Nanobody variants against a KTSC domain-containing protein

The surface that this nanobody covers on its target, a KTSC domain-containing protein, is mostly helical, with a strand and a short loop along one side. It is rich in aromatic side chains and also carries acidic residues and arginines.

Target sequence: MKLINAEENLTAEVTLNGQLLTVRTLLADGGELTGWNYDYAAEGFDPEYAAEAYAYEITRYERAGYAKV

Starting nanobody sequence: QVQLVESGGALVQPGGSLRLSCAASGFTSSRIVVRWYRQAPGKEREWVAAIVVGVGVTTYEDSVKGRFTISRDDARNTVYLQMNSLKPEDTAVYYCAAYPFIPRPSPNLKPPPLHWGQGTQVTVSS

Backbone model:
Amino acid sequence: MKLINAEENLTAEVTLNGQLLTVRTLLADGGELTGWNYDYAAEGFDPEYAAEAYAYEITRYERAGYAKV
Amino acid sequence: QVQLVESGGALVQPGGSLRLSCAASGFTSSRIVVRWYRQAPGKEREWVAAIVVGVGVTTYEDSVKGRFTISRDDARNTVYLQMNSLKPEDTAVYYCAAYPFIPRPSPNLKPPPLHWGQGTQVTVSS
């Protein structure tokens, strides 16, 4: 999922690959302002936790003024 | 001290609607996930839907999307599962489960234990 905050000129990339959640906030030039990833399967979580975390991050960006592309 | 109590299970006709309730108490965290699971006779328990309480984020299993809605009444500490367009395949014991949700993982994050209700029977039959 890619989200854009046009006012701040920022991009969020939130991806869930299996249970690997990757969350990045990118500057206009493509530089990474913040980023982290976490493999929930490697830590013994169920797939539903990873899906819940993914949906939470999408919502968190939307509430911060980002819009889905 | 954590307690979950389901209610609202009933016999309904195909195409009917039913609302289940999950009353949750005893949590010390303001951020919890409440999930609904179901178990049909002879089958494994399957996840149905979840809500991140306090935030209102919801997730659904594909076969119930568009038919089921999970929601929360903040005033009552109760999570609901509104079930519409019910099918005989939806016949099951429905369980709510809950746990504290940690949104920003850290190296020390471990799976929290799920707390379970006792279940409520939903039967969809003519």
């Amino acid at each position: 999922m890619k989200l854009i905050n046009a006012e701040e000129n920022l991009t969020a990339e939130v991806t869930l690959n299996g249970q690997l959640l990757t969350v990045r906030t990118l500057l206009a030039d493509g530089g990474e302002l913040t980023g982290w990833n976490y493999d929930y399967a490697a830590e013994g979580f169920d797939p539903e936790y990873a899906a819940e975390a993914y949906a939470y991050e999408i919502t968190r960006y939307e509430r911060a003024g980002y819009a889905k592309v | 001290q954590v307690q979950l109590v389901e209610s609202g299970g009933a016999l309904v006709q195909p195409g009917g609607s039913l609302r289940l309730s999950c009353a949750a108490s005893g949590f010390t965290s303001s951020r919890i996930v409440v999930r609904w699971y179901r178990q049909a006779p002879g089958k494994e328990r399957e996840w149905v839907a979840a809500i991140v309480v306090g935030v209102g984020v919801t997730t659904y299993e594909d076969s119930v999307k568009g038919r089921f809605t999970i929601s929360r009444d903040d005033a009552r500490n109760t999570v609901y599962l509104q079930m519409n367009s019910l099918k005989p395949e939806d016949t099951a014991v429905y369980y709510c489960a809950a746990y504290p949700f940690i949104p920003r993982p850290s190296p020390n994050l471990k799976p929290p234990p799920l707390h379970w209700g006792q279940g409520t029977q939903v039967t969809v039959s003519s």

All structures and binding outcomes here are computed predictions, not measurements. Numbering is sequential along each chain and follows no antibody scheme. Each design makes one substitution in the running best, initially the starting sequence.

The first design changes F to R at position 101, in CDR3, and the modeled complex suggests that this greatly loosens binding. The phenylalanine ring lies against target Y49, E52, A53 and Y56, along one face of a helix. With arginine, the binder cannot be placed reliably. A positive charge might seem a good partner for target E52, but it probably cannot replace a flat, nonpolar ring among the tyrosines.

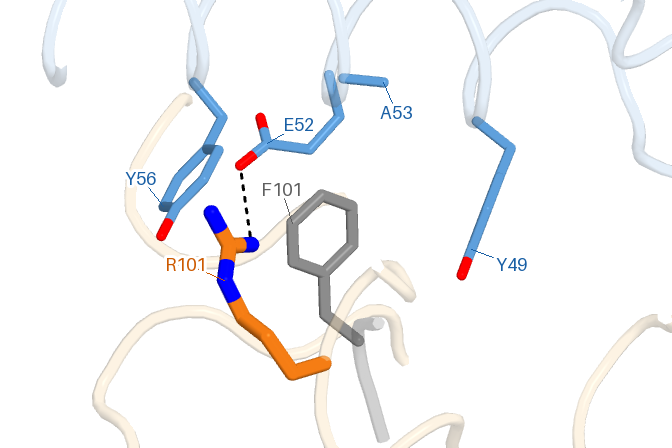
F to R at position 101, with the old side chain in gray, the new one in orange, and target Y49, E52, A53 and Y56 in blue. Dashes in these pictures mark polar contacts in a single prediction; some don't hold up in repeat predictions, and the text doesn't count them.

The design with R to Y at position 35, in CDR1, is predicted to be a much weaker binder than the running best. Arginine forms salt bridges with target D46 and E52, whereas the tyrosine variant yields no trustworthy complex. The likely cost is that these carboxylates lose their positive partner.

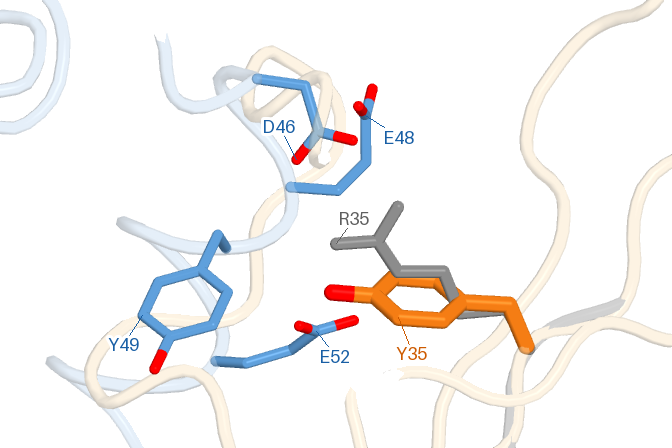
R to Y at position 35, laid onto the earlier design's pose, with target D46, E48, Y49 and E52.

With P to G at position 105, in CDR3, one would expect the nanobody to bind far more weakly. Proline rests against W36 and Y38 on the target's strand, and with glycine the binding arrangement becomes uncertain. Glycine both removes the ring and frees the backbone, and either effect could be responsible.

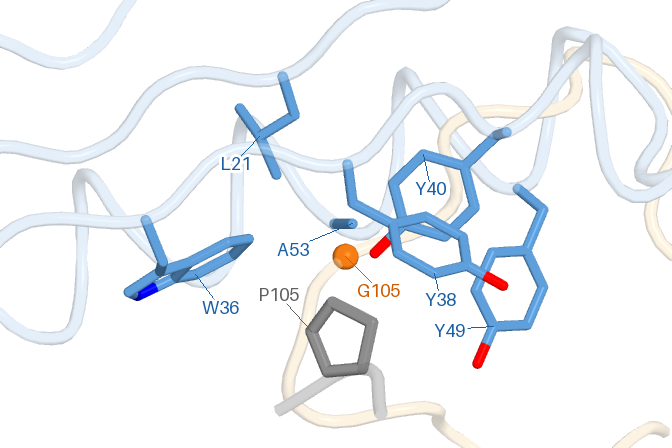
P to G at position 105, overlaid on the earlier pose, with target residues including W36, Y38 and Y40.

R to W at position 35 leaves the nanobody a much weaker binder in the prediction. Tryptophan cannot reproduce the salt bridges to target D46 and E52, and no dependable pose emerges. As with tyrosine, an aromatic ring seems a poor exchange for a flexible, positive side chain at this acidic patch, though bulk may matter as well as charge.

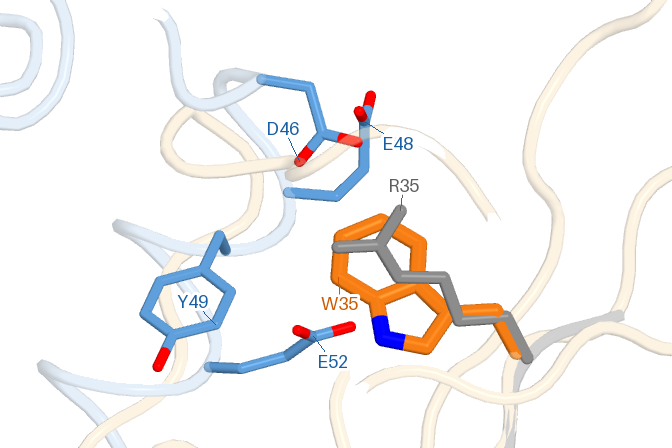
R to W at position 35, overlaid on the earlier pose, with target D46, E48, Y49 and E52.

What Y to P at position 99 does is sharply reduce predicted binding. This CDR3 tyrosine leans on target Y49 and hydrogen bonds to target E52. The proline complex is too uncertain to read, but proline has neither the reach nor the hydroxyl for those contacts and may also distort the base of the loop.

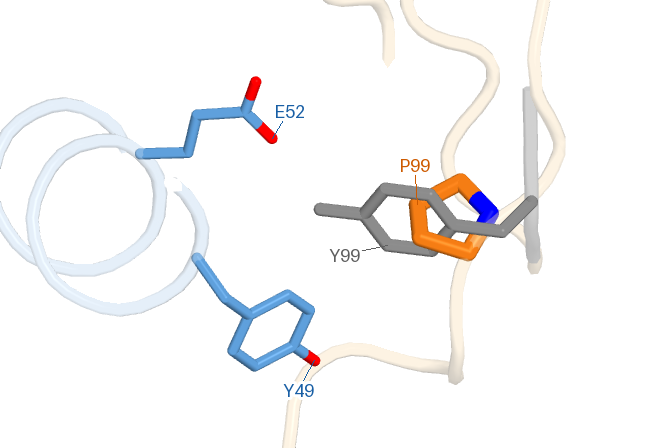
Y to P at position 99, with target Y49 and E52.

V to A at position 57, in CDR2, is expected to leave the nanobody better able to bind. Valine touches target A55, Y56 and T59, and alanine keeps A55 and T59. Meanwhile binder V52 comes against target Y56, binder V55 reaches target T59, and binder R35 adds packing against target E52. The smaller side chain plausibly lets its neighbors settle closer to the helix. This design becomes the running best.

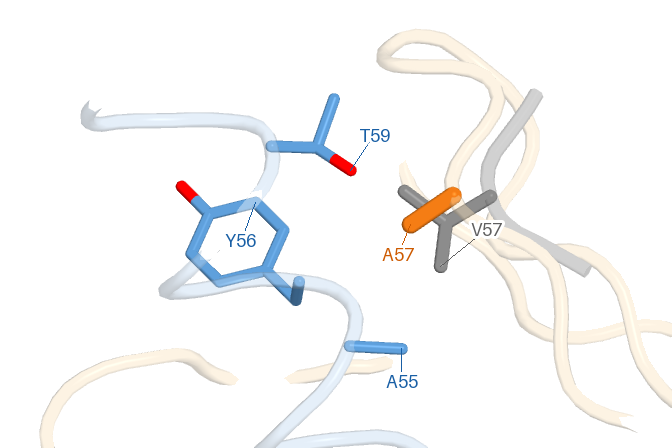
V to A at position 57, with target A55, Y56 and T59.

The modeled complex suggests that R to D at position 31, in CDR1, leaves binding essentially unchanged. Arginine only grazes target Y56, and aspartate makes no lasting contact. The position seems peripheral enough to tolerate a charge reversal. The running best keeps R31.

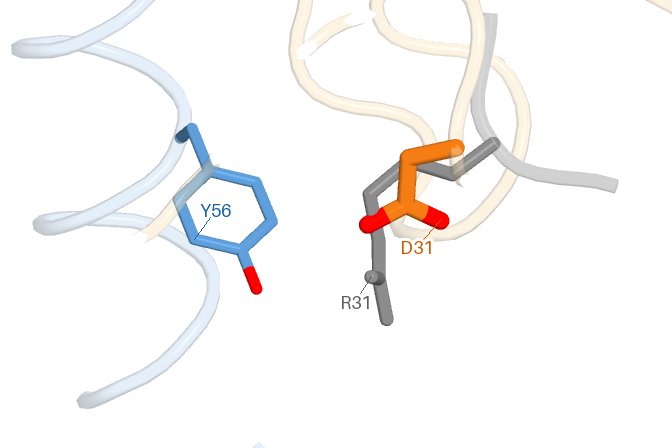
R to D at position 31, with target Y56.

The design with P to Y at position 107, in CDR3, is computed to be about equivalent to the running best as a binder. Proline just brushes target Y38 and E43, and the larger tyrosine finds no steady partner. Unlike binder P105, this proline appears to contribute little. The substitution is not kept.

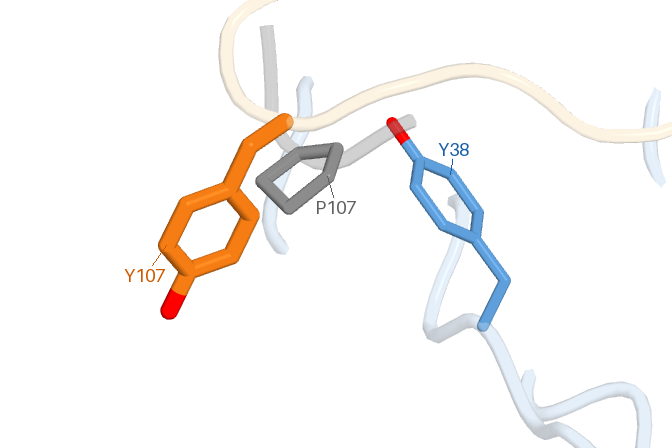
P to Y at position 107, with target Y38.

One would expect P to S at position 105 to make binding far weaker. In the running best, this proline nestles against target W36, Y38 and Y40, while the serine variant has no reliable placement. Serine and glycine both lack proline's nonpolar ring and backbone restraint, which suggests that one or both features matter against this aromatic patch.

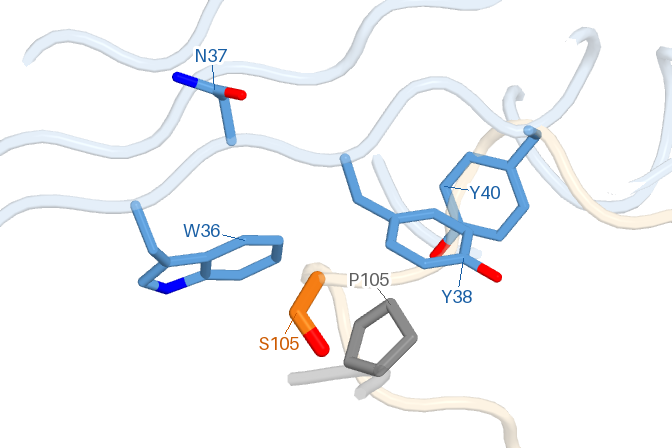
P to S at position 105, laid onto the earlier pose, with target W36, N37, Y38 and Y40.

V to I at position 55, in CDR2, leaves the nanobody a stronger binder in the model. Valine contacts target Y56 and T59 and makes a backbone hydrogen bond to target R63. Isoleucine retains all of this and also packs against target R60 and R63. Its extra carbon probably reaches the nonpolar stems of those arginines while preserving the branched shape. I55 joins A57 in the running best.

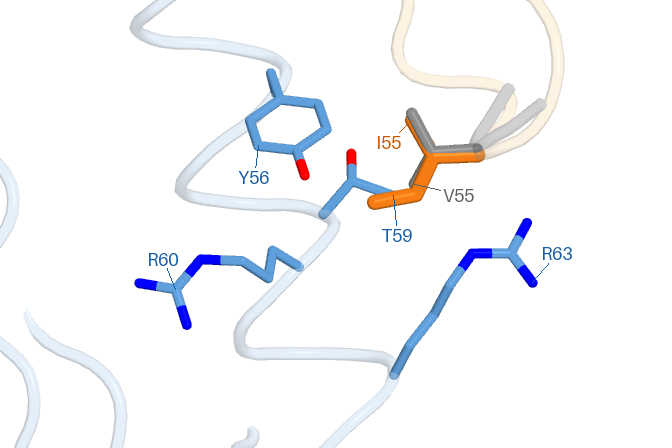
V to I at position 55, with target Y56, T59, R60 and R63.

What P to K at position 113 does, basically, is leave predicted binding as it was. Neither residue at this CDR3 position holds a contact with the target. The neighboring binder P112 picks up packing against target F45, without evident benefit, and the substitution is not carried forward.

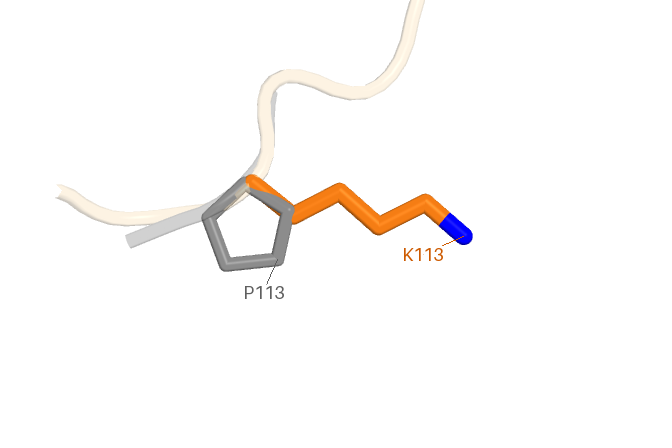
P to K at position 113, with no target residue close enough to be drawn.

R to Q at position 31 is expected to leave the nanobody about as able to bind as before. Glutamine skims target Y56 much as arginine does, which again suggests that charge matters little here. The running best is unchanged.

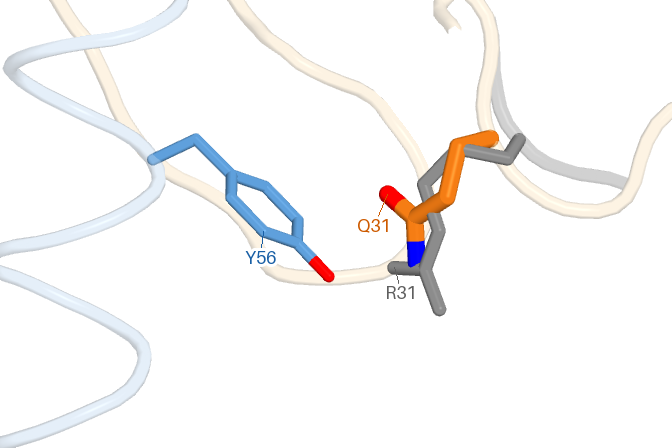
R to Q at position 31, with target Y56.

The modeled complex suggests that A to N at position 50, in CDR2, greatly loosens binding. Alanine sits against target E52, and asparagine keeps that contact and adds a hydrogen bond to it. However, packing is lost between binder R35 and target E52, binder V52 and target Y56, and binder A57 and target T59. The larger residue may act as a wedge, costing more nearby than its hydrogen bond returns. Alanine stays.

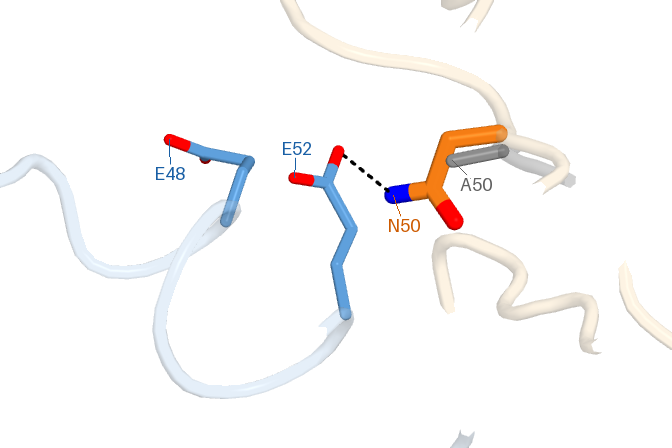
A to N at position 50, with target E48 and E52.

The design with S to P at position 106, in CDR3, is predicted to be a stronger binder than the running best. Serine and proline both make only glancing contact with target Y38, but the surrounding contacts shift. Binder P103 gains a backbone hydrogen bond to target Y40, binder P105 trades target W36 for F45 and Y49, and binder L109 no longer packs against target F45. Proline may stiffen the loop in a shape that suits this surface. P106 is carried forward.

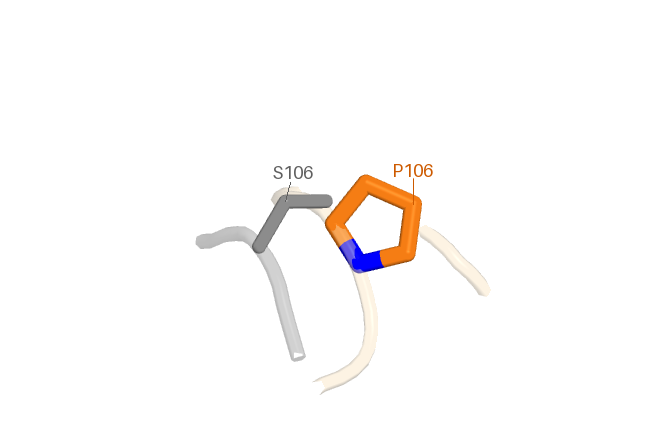
S to P at position 106, with no target residue close enough to be drawn.

With A to M at position 57, one would expect much weaker binding. Alanine touches target A55 and T59, whereas methionine lies against target E52 and A55. Binder I55 loses target R60, the binder's own T59 loses target E52, and binder P105 exchanges target Y49 for Y40. Since alanine is favored over both valine and methionine, room beside the helix appears limited. The running best keeps A57.

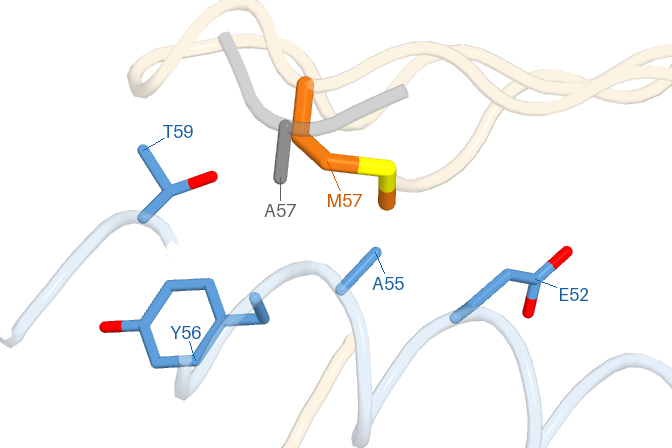
A to M at position 57, with target E52, A55, Y56 and T59.

R to Y at position 31 leaves the nanobody about as good a binder in the prediction. Arginine by now rests against target Y56, and tyrosine does the same. With aspartate and glutamine also making little difference, this site shows no clear preference, and R31 stays.

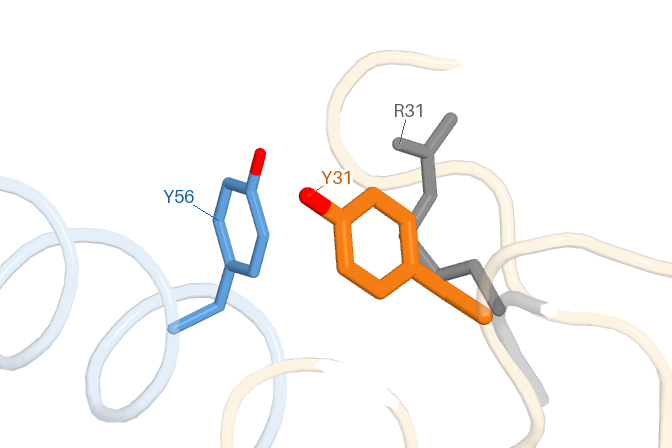
R to Y at position 31, with target Y56.

What G to D at position 54 does is boost predicted binding. This CDR2 glycine has no persistent target contact, and aspartate only lightly touches target R63. Binder framework residue R72 also comes close to that arginine, a normally unfavorable pairing of like charges. Aspartate may attract target R63 and offset the repulsion, but the contacts alone do not explain the gain. The substitution is kept.

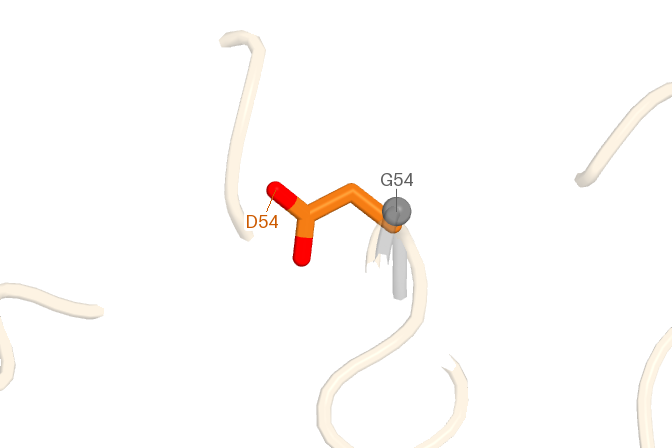
G to D at position 54, with no target residue close enough to be drawn.

This last design is the best overall and is predicted to bind far better than the start. It combines G to D at position 54, V to I at position 55, V to A at position 57 and S to P at position 106.

Final nanobody sequence: QVQLVESGGALVQPGGSLRLSCAASGFTSSRIVVRWYRQAPGKEREWVAAIVVDIGATTYEDSVKGRFTISRDDARNTVYLQMNSLKPEDTAVYYCAAYPFIPRPPPNLKPPPLHWGQGTQVTVSS

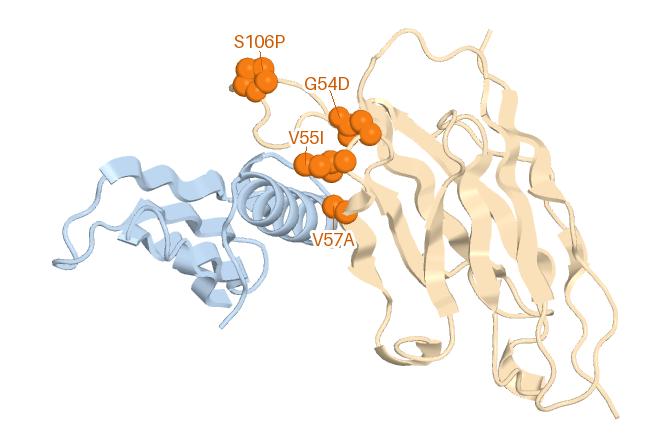
The whole final complex, with the target in pale blue, the binder in pale orange and the side chains that differ from the start as orange spheres.

Against this target, the predictions favor a binder with arginine at position 35, facing target D46 and E52, and aromatic residues at positions 99 and 101, against the helix around target Y49. They also favor proline at position 105 on the aromatic patch around target Y38, with another at position 106 that probably shapes the loop. In CDR2 they prefer small alanines at positions 50 and 57, isoleucine at position 55 along target Y56, T59 and R63, and aspartate beside it at position 54.

Binder positions 31, 107 and 113 tolerate the substitutions tried but gain nothing from them. The predictions argue against aromatic replacements for binder R35, against giving up the rings of binder Y99, F101 or P105, and against added bulk at positions 50 and 57, even when it brings a new hydrogen bond.